Replacements in an antibody Fv designed against PurS

The target is phosphoribosylformylglycinamidine synthase subunit PurS.

Target sequence: MYLVKVYVTYKESVLDPQGEAVKGAVHRLGYQNVSEIRIGKYFEIKVTDSNKESVAAEIEEVCDKLLANVNMETYRYEIIEMEDKEQ

Starting Fv, numbered sequentially along each of its VH and VL chains: VH: QVQLVQSGAEVKKPGSSVKVSCKASGYSSSHLRISWVRQAPGQGLEYLGIIRSVADTINYNEKFKGRVTITADKSTSTAYMELSSLRSEDTAVYYCARFAPNAINDPEGEFVWGQGTMVTVSS VL: DVVMTQSPLSLPVTLGQPASISCRSSQSLVDGNGVTLLYWFQQRPGQSPRRLIYEVSKRFSGVPDRFSGSGSGTDFTLKISRVEAEDVGVYYCMQLLDDSLTFGQGTKLEIK

Folding the sequences together gives this model.
Amino acid sequence: MYLVKVYVTYKESVLDPQGEAVKGAVHRLGYQNVSEIRIGKYFEIKVTDSNKESVAAEIEEVCDKLLANVNMETYRYEIIEMEDKEQ
Amino acid sequence: QVQLVQSGAEVKKPGSSVKVSCKASGYSSSHLRISWVRQAPGQGLEYLGIIRSVADTINYNEKFKGRVTITADKSTSTAYMELSSLRSEDTAVYYCARFAPNAINDPEGEFVWGQGTMVTVSS
Amino acid sequence: DVVMTQSPLSLPVTLGQPASISCRSSQSLVDGNGVTLLYWFQQRPGQSPRRLIYEVSKRFSGVPDRFSGSGSGTDFTLKISRVEAEDVGVYYCMQLLDDSLTFGQGTKLEIK
């Protein structure tokens, strides 16, 4: 079994509207030295598969189809093998 | 392991078009995330564009201003690059490549080049 | 558009001596996850490009440990600790930020 951690953020070339809104609010709280806030999505996905390469292929497909808008967002992921079930 | 196999060399006249194919095979070949790069004789590498067939997105290098068309056929795991209004300056080796940084904790990702397709544009 | 600038463009080196190739980007190559998307490729004469270094400093499998990468921000370096005859070729840096590829001009390494 694998645990996949997926991190989705706006592309560096694209304005993050939620990040900009939060930055404005942080400035109104008096923290004027905050120059940028970016907000992303985080997913923890458990996959039953014996093959890490197959998991990678599936996650990229799910990200491209659903978890990210690849026109506006980019993603990275981490695949962690969950070692045993002997307990 | 993914392999990218391209169509054979072509000789074209100025003003015509060329369409180069890139067939992905091996492990997860249904994921057509294919970049196109060319190299004129004795020159550096030049990016043309990328297709992501699962996301249905295509991005082009602005320099080619509508002369390049990238498509894919998922059923055959094949990407295509078509360059129109050919000029002698378009003589180059055309590469397809898969540049996909994989998992953060995977040391390699998928960085695979096709063998290249020589396109010669001459009168 | 991210511009990648390499220097030198031509690098004659004595066999067994070190070589150093510089690559500069017009902007930061750090993505939203803190990863620096800077890569090096080697192209031997008459061959397709071959992967060398990913994410600034990590060697691809099968790449000899005489190749090393370093850098941060916008300044990056490829080093070869002891140049061998098989290292002749052209070296390219590439950025992959936002799937927007650009290459450096290439550095031609020659044995003098």
């Amino acid at each position: 079994m694998y645990l996949v951690k997926v991190y989705v953020t706006y592309k560096e070339s694209v304005l993050d509207p939620q990040g900009e809104a939060v930055k404005g609010a942080v400035h109104r709280l008096g923290y004027q030295n905050v120059s940028e806030i970016r907000i992303g999505k985080y997913f923890e996905i458990k996959v039953t598969d014996s093959n890490k390469e197959s998991v990678a292929a599936e996650i990229e497909e799910v990200c491209d189809k659903l978890l990210a808008n690849v026109n506006m967002e980019t993603y990275r992921y981490e695949i962690i093998e969950m070692e045993d079930k002997e307990q | 392991q993914v392999q990218l196999v391209q169509s054979g060399a072509e000789v074209k006249k100025p003003g015509s078009s060329v369409k180069v194919s890139c067939k992905a095979s091996g492990y997860s070949s249904s994921h057509l995330r294919i970049s196109w790069v060319r190299q004129a004789p004795g020159q550096g590498l030049e990016y043309l564009g990328i297709i992501r067939s699962v996301a249905d997105t295509i991005n082009y290098n602005e320099k080619f201003k509508g002369r390049v068309t990238i498509t894919a056929d998922k059923s055959t795991s094949t990407a295509y690059m078509e360059l129109s209004s050919l000029r002698s300056e378009d003589t180059a080796v055309y590469y397809c490549a898969r540049f996909a940084p994989n998992a953060i904790n995977d040391p390699e990702g998928e960085f695979v080049w096709g063998q290249g397709t020589m396109v010669t544009v001459s009168s | 558009d991210v511009v990648m600038t390499q220097s030198p463009l031509s690098l004659p080196v004595t066999l067994g001596q070190p070589a150093s190739i510089s690559c500069r980007s017009s902007q930061s190559l750090v993505d939203g996850n803190g990863v620096t998307l800077l890569y090096w490729f080697q192209q031997r004469p008459g061959q397709s490009p071959r992967r060398l270094i990913y994410e600034v400093s990590k060697r691809f499998s099968g790449v000899p440990d005489r190749f090393s990468g370093s850098g941060s921000g916008t300044d990056f370096t490829l080093k070869i600790s002891r140049v061998e005859a098989e290292d002749v070729g052209v070296y390219y840096c590439m950025q992959l930020l936002d799937d927007s590829l650009t290459f450096g001009q290439g550095t031609k390494l020659e044995i003098k």

All structures and binding effects described here are computed, and none is measured.

The first variant combines VH N102P with VL L97F and ranks worse than the starting Fv, which remains the working design. In the starting complex, VH N102 in CDR-H3 only grazes target E60, R76 and Y77, while VL L97 in CDR-L3 rests against target E12. The variant cannot be placed on the target with confidence, so there are no new contacts to interpret. Proline restricts the backbone and lacks an amide hydrogen, which could disturb CDR-H3, but either replacement may be responsible.

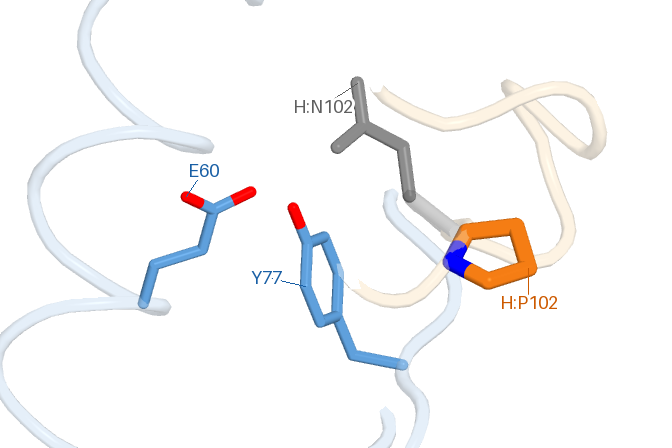
VH N102P is shown near target E60 and Y77, with the old side chain in gray, the new one in orange and target residues in blue. In every panel, a dashed line is a polar contact in that particular model; the text counts only contacts that most of the models share.

VL N33F, in CDR-L1, is predicted to stabilize the complex. The asparagine lies against target Y7 and R76. Phenylalanine keeps those neighbors and also reaches target V8, T9, T74 and Y75, spreading across the surface of the strands. A flat, nonpolar ring probably covers this patch more fully than a small polar amide can. The replacement enters the working design.

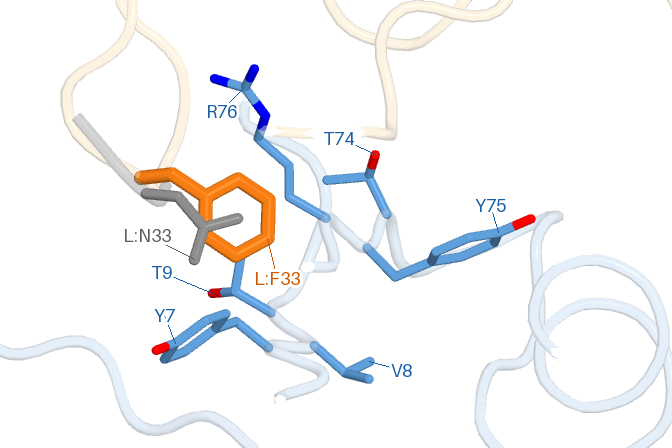
VL N33F is shown with target Y7, V8, T9, T74, Y75 and R76.

Enlarging that ring with VL F33W gives a variant that scores below the working design. Tryptophan touches the same target residues as phenylalanine, Y7 through T9 and T74 through R76, so the contacts alone do not explain the result. The larger indole may be harder to accommodate, while offering no new partner in return. VL F33 stays.

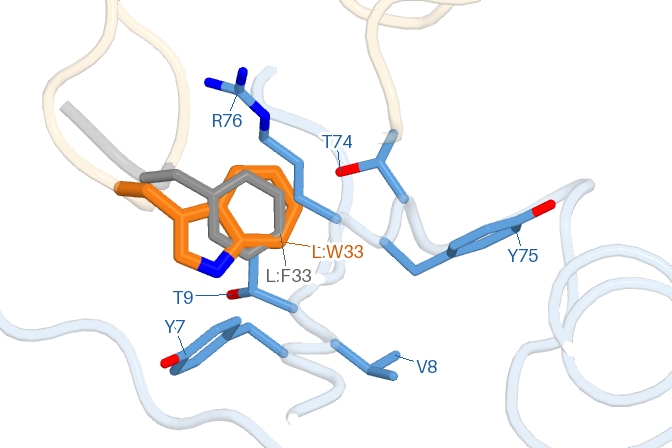
VL F33W is shown beside target Y7 through T9 and T74 through R76.

VH I104W, in CDR-H3, is predicted to be deleterious. The isoleucine nestles among target Y7, R76, Y77 and E78, and its backbone forms a hydrogen bond with the backbone of target Y77. Tryptophan preserves that bond but packs only against target Y7. The rigid ring seems to fit this site less closely than the compact, branched isoleucine, which is retained. A bigger side chain does not necessarily make more contact.

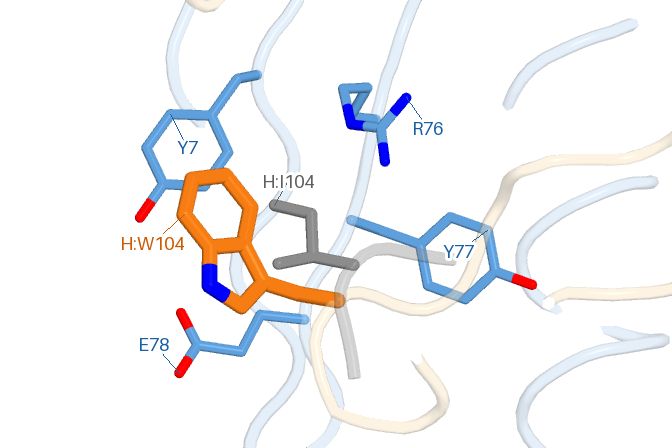
VH I104W is shown with target Y7, R76, Y77 and E78.

Pairing VH Y27F with VH I104V produces a variant that ranks worse. In CDR-H1, VH Y27 only brushes target E53 and A57, and phenylalanine there makes no lasting contact. Valine at VH position 104 keeps the backbone hydrogen bond and still meets target R76, Y77 and E78, but it is one carbon smaller than isoleucine and no longer reaches target Y7. Elsewhere, VH E110 ceases to sit near the similarly charged target E60. The lost packing is a plausible cost, although it cannot be separated from the effect of VH Y27F. Neither replacement is kept.

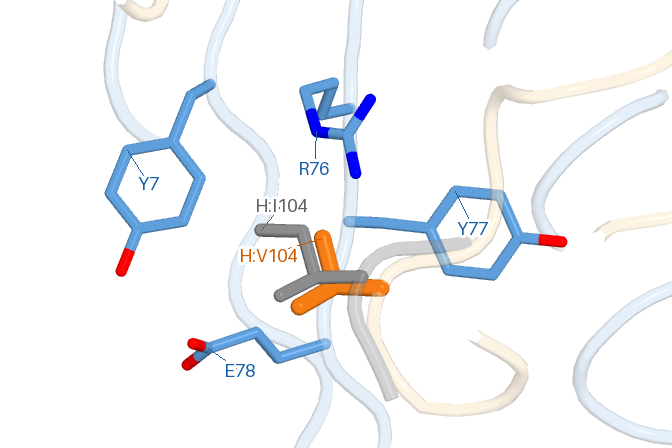
VH I104V is shown among target Y7, R76, Y77 and E78.

VH V54A, in CDR-H2, scores above the working design. Valine presses against E61, D64 and K65 on a target helix, whereas alanine touches just E61 and K65. The surrounding interface adjusts as well: VH A55 gains contact with target V70, the backbone of VH A103 gains a hydrogen bond to target R76, and VH N105 loses its packing against target E78. The smaller side chain may let the loops settle more comfortably against the target. VH A54 is carried forward alongside VL F33.

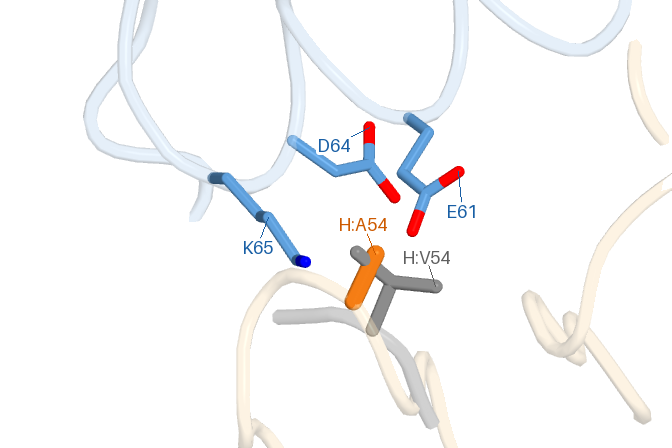
VH V54A is shown against target E61, D64 and K65.

Together, VH A54T and VH N102G are predicted to destabilize the complex. Threonine keeps contact with target E61, gives up K65, and both touches and hydrogen bonds to D64. In the working design, VH N102 now lies against target Y75 and Y77, with a hydrogen bond to the Y75 backbone and a backbone-to-backbone bond with Y77. Glycine there merely skims target R76 and Y77, and the bond from VH A103 to target R76 disappears too. Loosening CDR-H3 may outweigh the new hydrogen bond, or the branched threonine may itself fit poorly, as valine seems to. The working design is unchanged.

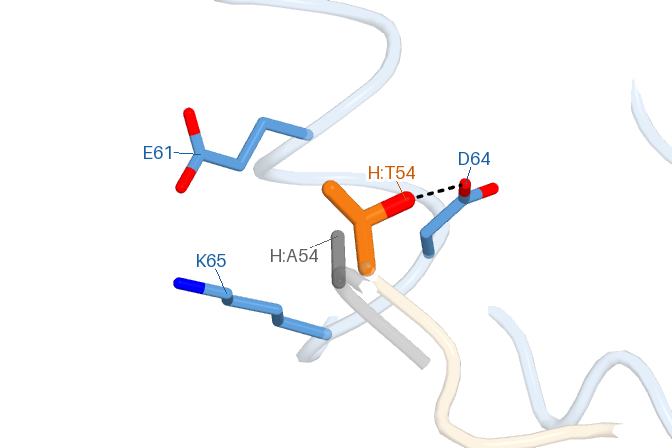
VH A54T is shown with target E61, D64 and K65.

The variant carrying VH P107I and VL G32P ranks better. Neither proline nor isoleucine at VH position 107 makes persistent contact with the target. In CDR-L1, VL G32 offers a backbone hydrogen bond to target E12, and proline trades that bond for packing against target T9, K11, E12 and T74. VH N105 also loses its hydrogen bond to the backbone of target I79. The new packing, perhaps helped by a stiffer CDR-L1, is the most visible explanation, but VH I107 could contribute through the shape of CDR-H3. Both replacements join the working design, and the credit belongs to the pair.

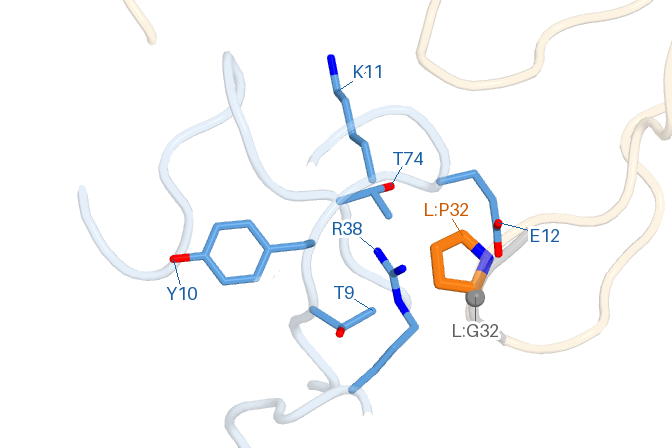
VL G32P is shown with target T9, Y10, K11, E12, R38 and T74.

With VH R33L and VH N102T, the Fv scores far below the working design. VH R33 makes only glancing contact with target Y75, and leucine has no steady partner on the target. Threonine at VH position 102 retains the packing against target Y75 and Y77 and the backbone bond with Y77, but it hydrogen bonds to target E60 in place of the Y75 backbone. Other contacts shift: VH N105 engages target E78 and I79, VH I107 reaches target K52, VH A55 leaves target V70, and VH E110 is no longer close to target E60.

These mixed changes do not readily explain so large a drop. The missing bond to target Y75 may matter, as may the removal of a positive charge near an acidic surface. Both replacements are set aside.

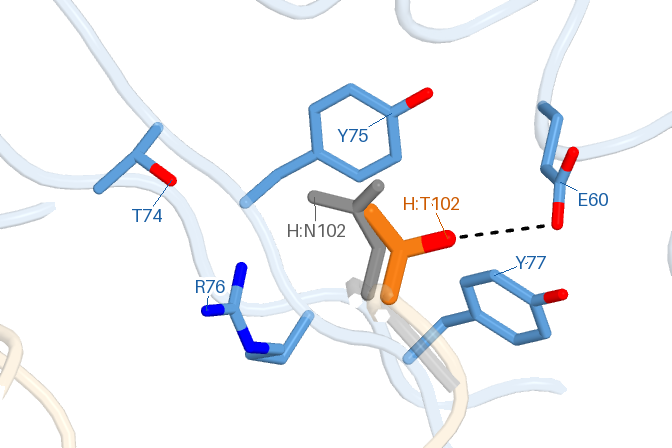
VH N102T is shown with target E60 and T74 through Y77.

VH R98I, at the base of CDR-H3, is predicted to be deleterious. Arginine forms a salt bridge with E60 on the target helix, while the shorter, uncharged isoleucine holds no stable contact with the target. VH Y27 picks up contact with target E53 and VL P32 with target R38, and VH A55 loses target V70. The added packing apparently does not make up for the lost charge pair, so VH R98 remains.

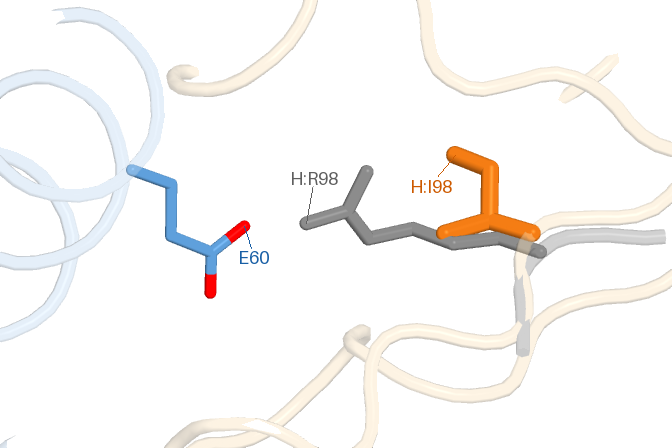
VH R98I is shown next to target E60.

On its own, VH N102K ranks worse than the working design. Like asparagine, lysine lies against target Y75 and Y77 and keeps the backbone bond with Y77, but its other hydrogen bond goes to target T74 instead of the Y75 backbone. Along the helix, VH R33 takes over the salt bridge to target D64 from VH R52, which also loses target V70, while VH Y27 gains contact with target E53 and S54. Asparagine probably has the length and geometry to bond with the strand without disturbing its neighbors. That reading agrees with the proline, glycine and threonine variants, although each of those includes a second replacement. VH N102 is kept.

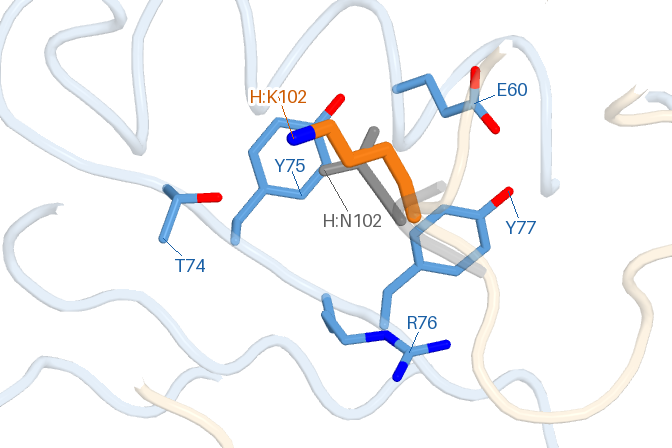
VH N102K is shown near target E60, T74, Y75, R76 and Y77.

VH H31F, in CDR-H1, is predicted to be neutral. Histidine sits against target E60, E61 and D64 and forms a hydrogen bond with D64. The phenylalanine ring cannot make that bond and leans on target E61 and K65, while VL P32 gains contact with target R38. The gains and losses may roughly cancel, and the working design keeps its histidine.

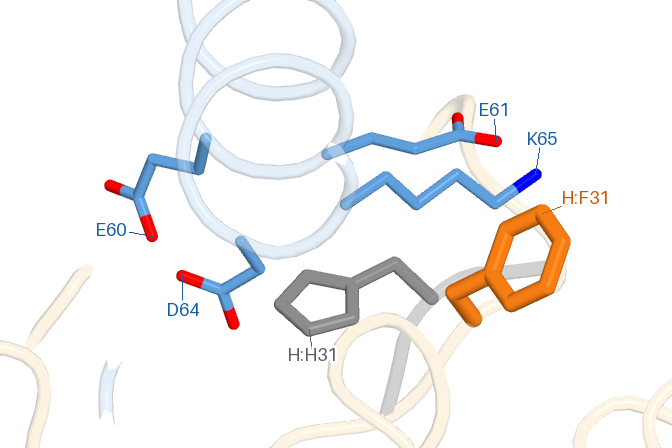
VH H31F is shown with target E60, E61, D64 and K65.

Nearby in the same loop, VH S28K scores about level with the working design. Serine scarcely reaches target S54 and A57, whereas the longer lysine lies against target E53 and S54. At the same time, VH H31 loses its packing against target E60 and D64. The lysine forms no salt bridge despite its acidic neighbor, and the variant seems mainly to move contact from one place to another. It is not adopted.

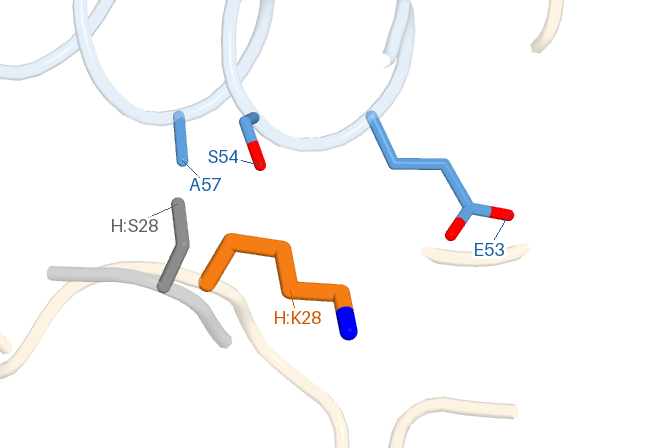
VH S28K is shown beside target E53, S54 and A57.

VH H31N leaves the ranking essentially unchanged. Asparagine touches only target E61, giving up the histidine's contacts with target E60 and D64, including the hydrogen bond. Since no new contact appears in compensation, those interactions probably contribute little overall. An exposed hydrogen bond is often worth little because water can satisfy the same groups. VH H31 stays in place.

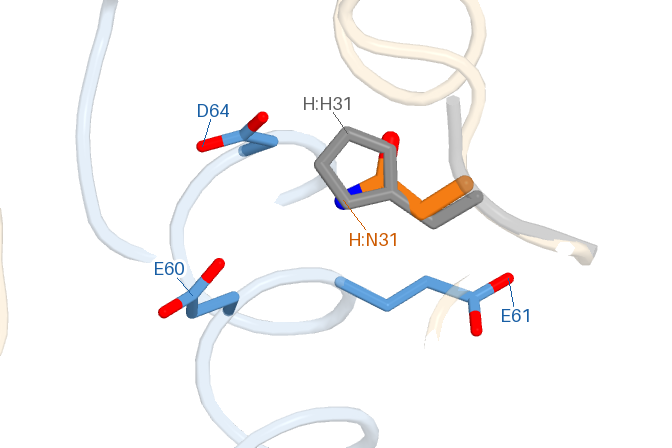
VH H31N is shown with target E60, E61 and D64.

The VH H31Y variant scores about the same as the working design. Tyrosine rests on target E61 and K65 and hydrogen bonds to K65, where histidine bonds to target D64. The backbone of VH P101 gains a hydrogen bond to target R76, and VH A54 loses contact with target K65. Together with the phenylalanine and asparagine results, this suggests a position that tolerates side chains of differing size and polarity. The replacement is not carried forward.

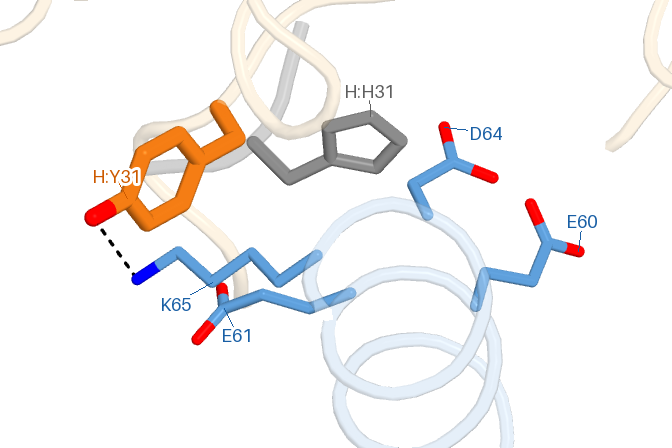
VH H31Y is shown against target E60, E61, D64 and K65.

Reversing a charge in CDR-H3 with VH E110R is predicted to be neutral. The glutamate sits close to target E60, a potentially repulsive pairing. Arginine removes that pairing but finds no consistent partner on the target. VH N105 gains packing and a hydrogen bond with target I79, VH I107 meets target K52, and VH I104 loses target Y7. The repulsion may be mild, or its relief may be offset by the shifts along the loop. The working design retains VH E110.

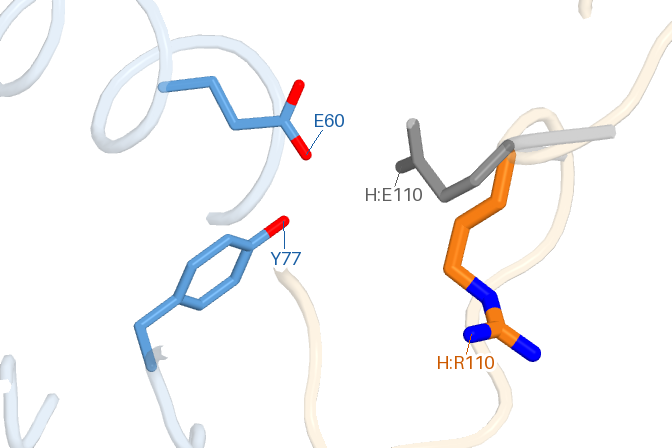
VH E110R is shown with target E60 and Y77.

The best design of the series carries VH V54A, VH P107I, VL G32P and VL N33F. It ranks far better than the starting Fv, and its interface is predicted with confidence.

Final sequence: VH: QVQLVQSGAEVKKPGSSVKVSCKASGYSSSHLRISWVRQAPGQGLEYLGIIRSAADTINYNEKFKGRVTITADKSTSTAYMELSSLRSEDTAVYYCARFAPNAINDIEGEFVWGQGTMVTVSS VL: DVVMTQSPLSLPVTLGQPASISCRSSQSLVDPFGVTLLYWFQQRPGQSPRRLIYEVSKRFSGVPDRFSGSGSGTDFTLKISRVEAEDVGVYYCMQLLDDSLTFGQGTKLEIK

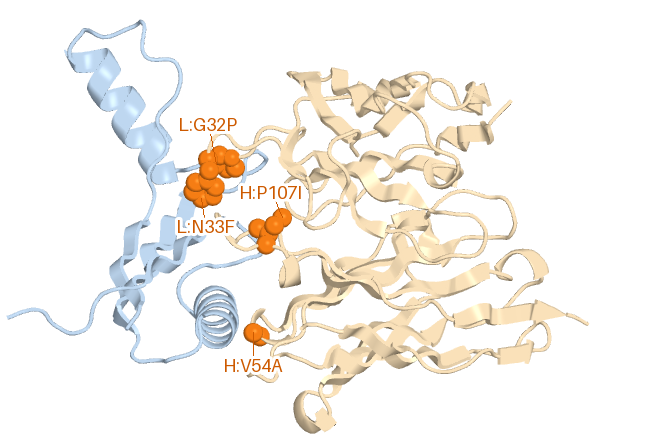
The whole final complex is shown with the target in pale blue, the binder in pale orange and the side chains that differ from the start as orange spheres.

Against PurS, the predictions favor a binder that fits closely over the strands around target Y7 and T74 through E78. Phenylalanine suits VL position 33 better than asparagine or tryptophan. In CDR-H3, the preferred residues are VH N102, whose short amide bonds to the backbone of target Y75, and the medium-sized, nonpolar VH I104, both of which pair their backbones with target Y77. VL P32, favored in combination with VH I107, extends the packing toward target K11 and E12. The final model also places acidic VL E55 and VL D99 against target R76 and K11, respectively, and has VL D98 hydrogen bonding to target E12 and S13, though no variant tests these positions.

Along the acidic target helix, the predictions favor a positive charge at VH R98 opposite target E60 and a small alanine at VH position 54, with VH R52 supplying a modelled salt bridge to target D64. VH positions 28, 31 and 110 are largely indifferent to the replacements tried. The changes to avoid, on this computed evidence, are tryptophan at VL position 33 or VH position 104, replacing VH N102, a branched side chain at VH position 54, and losing the salt bridge to target E60.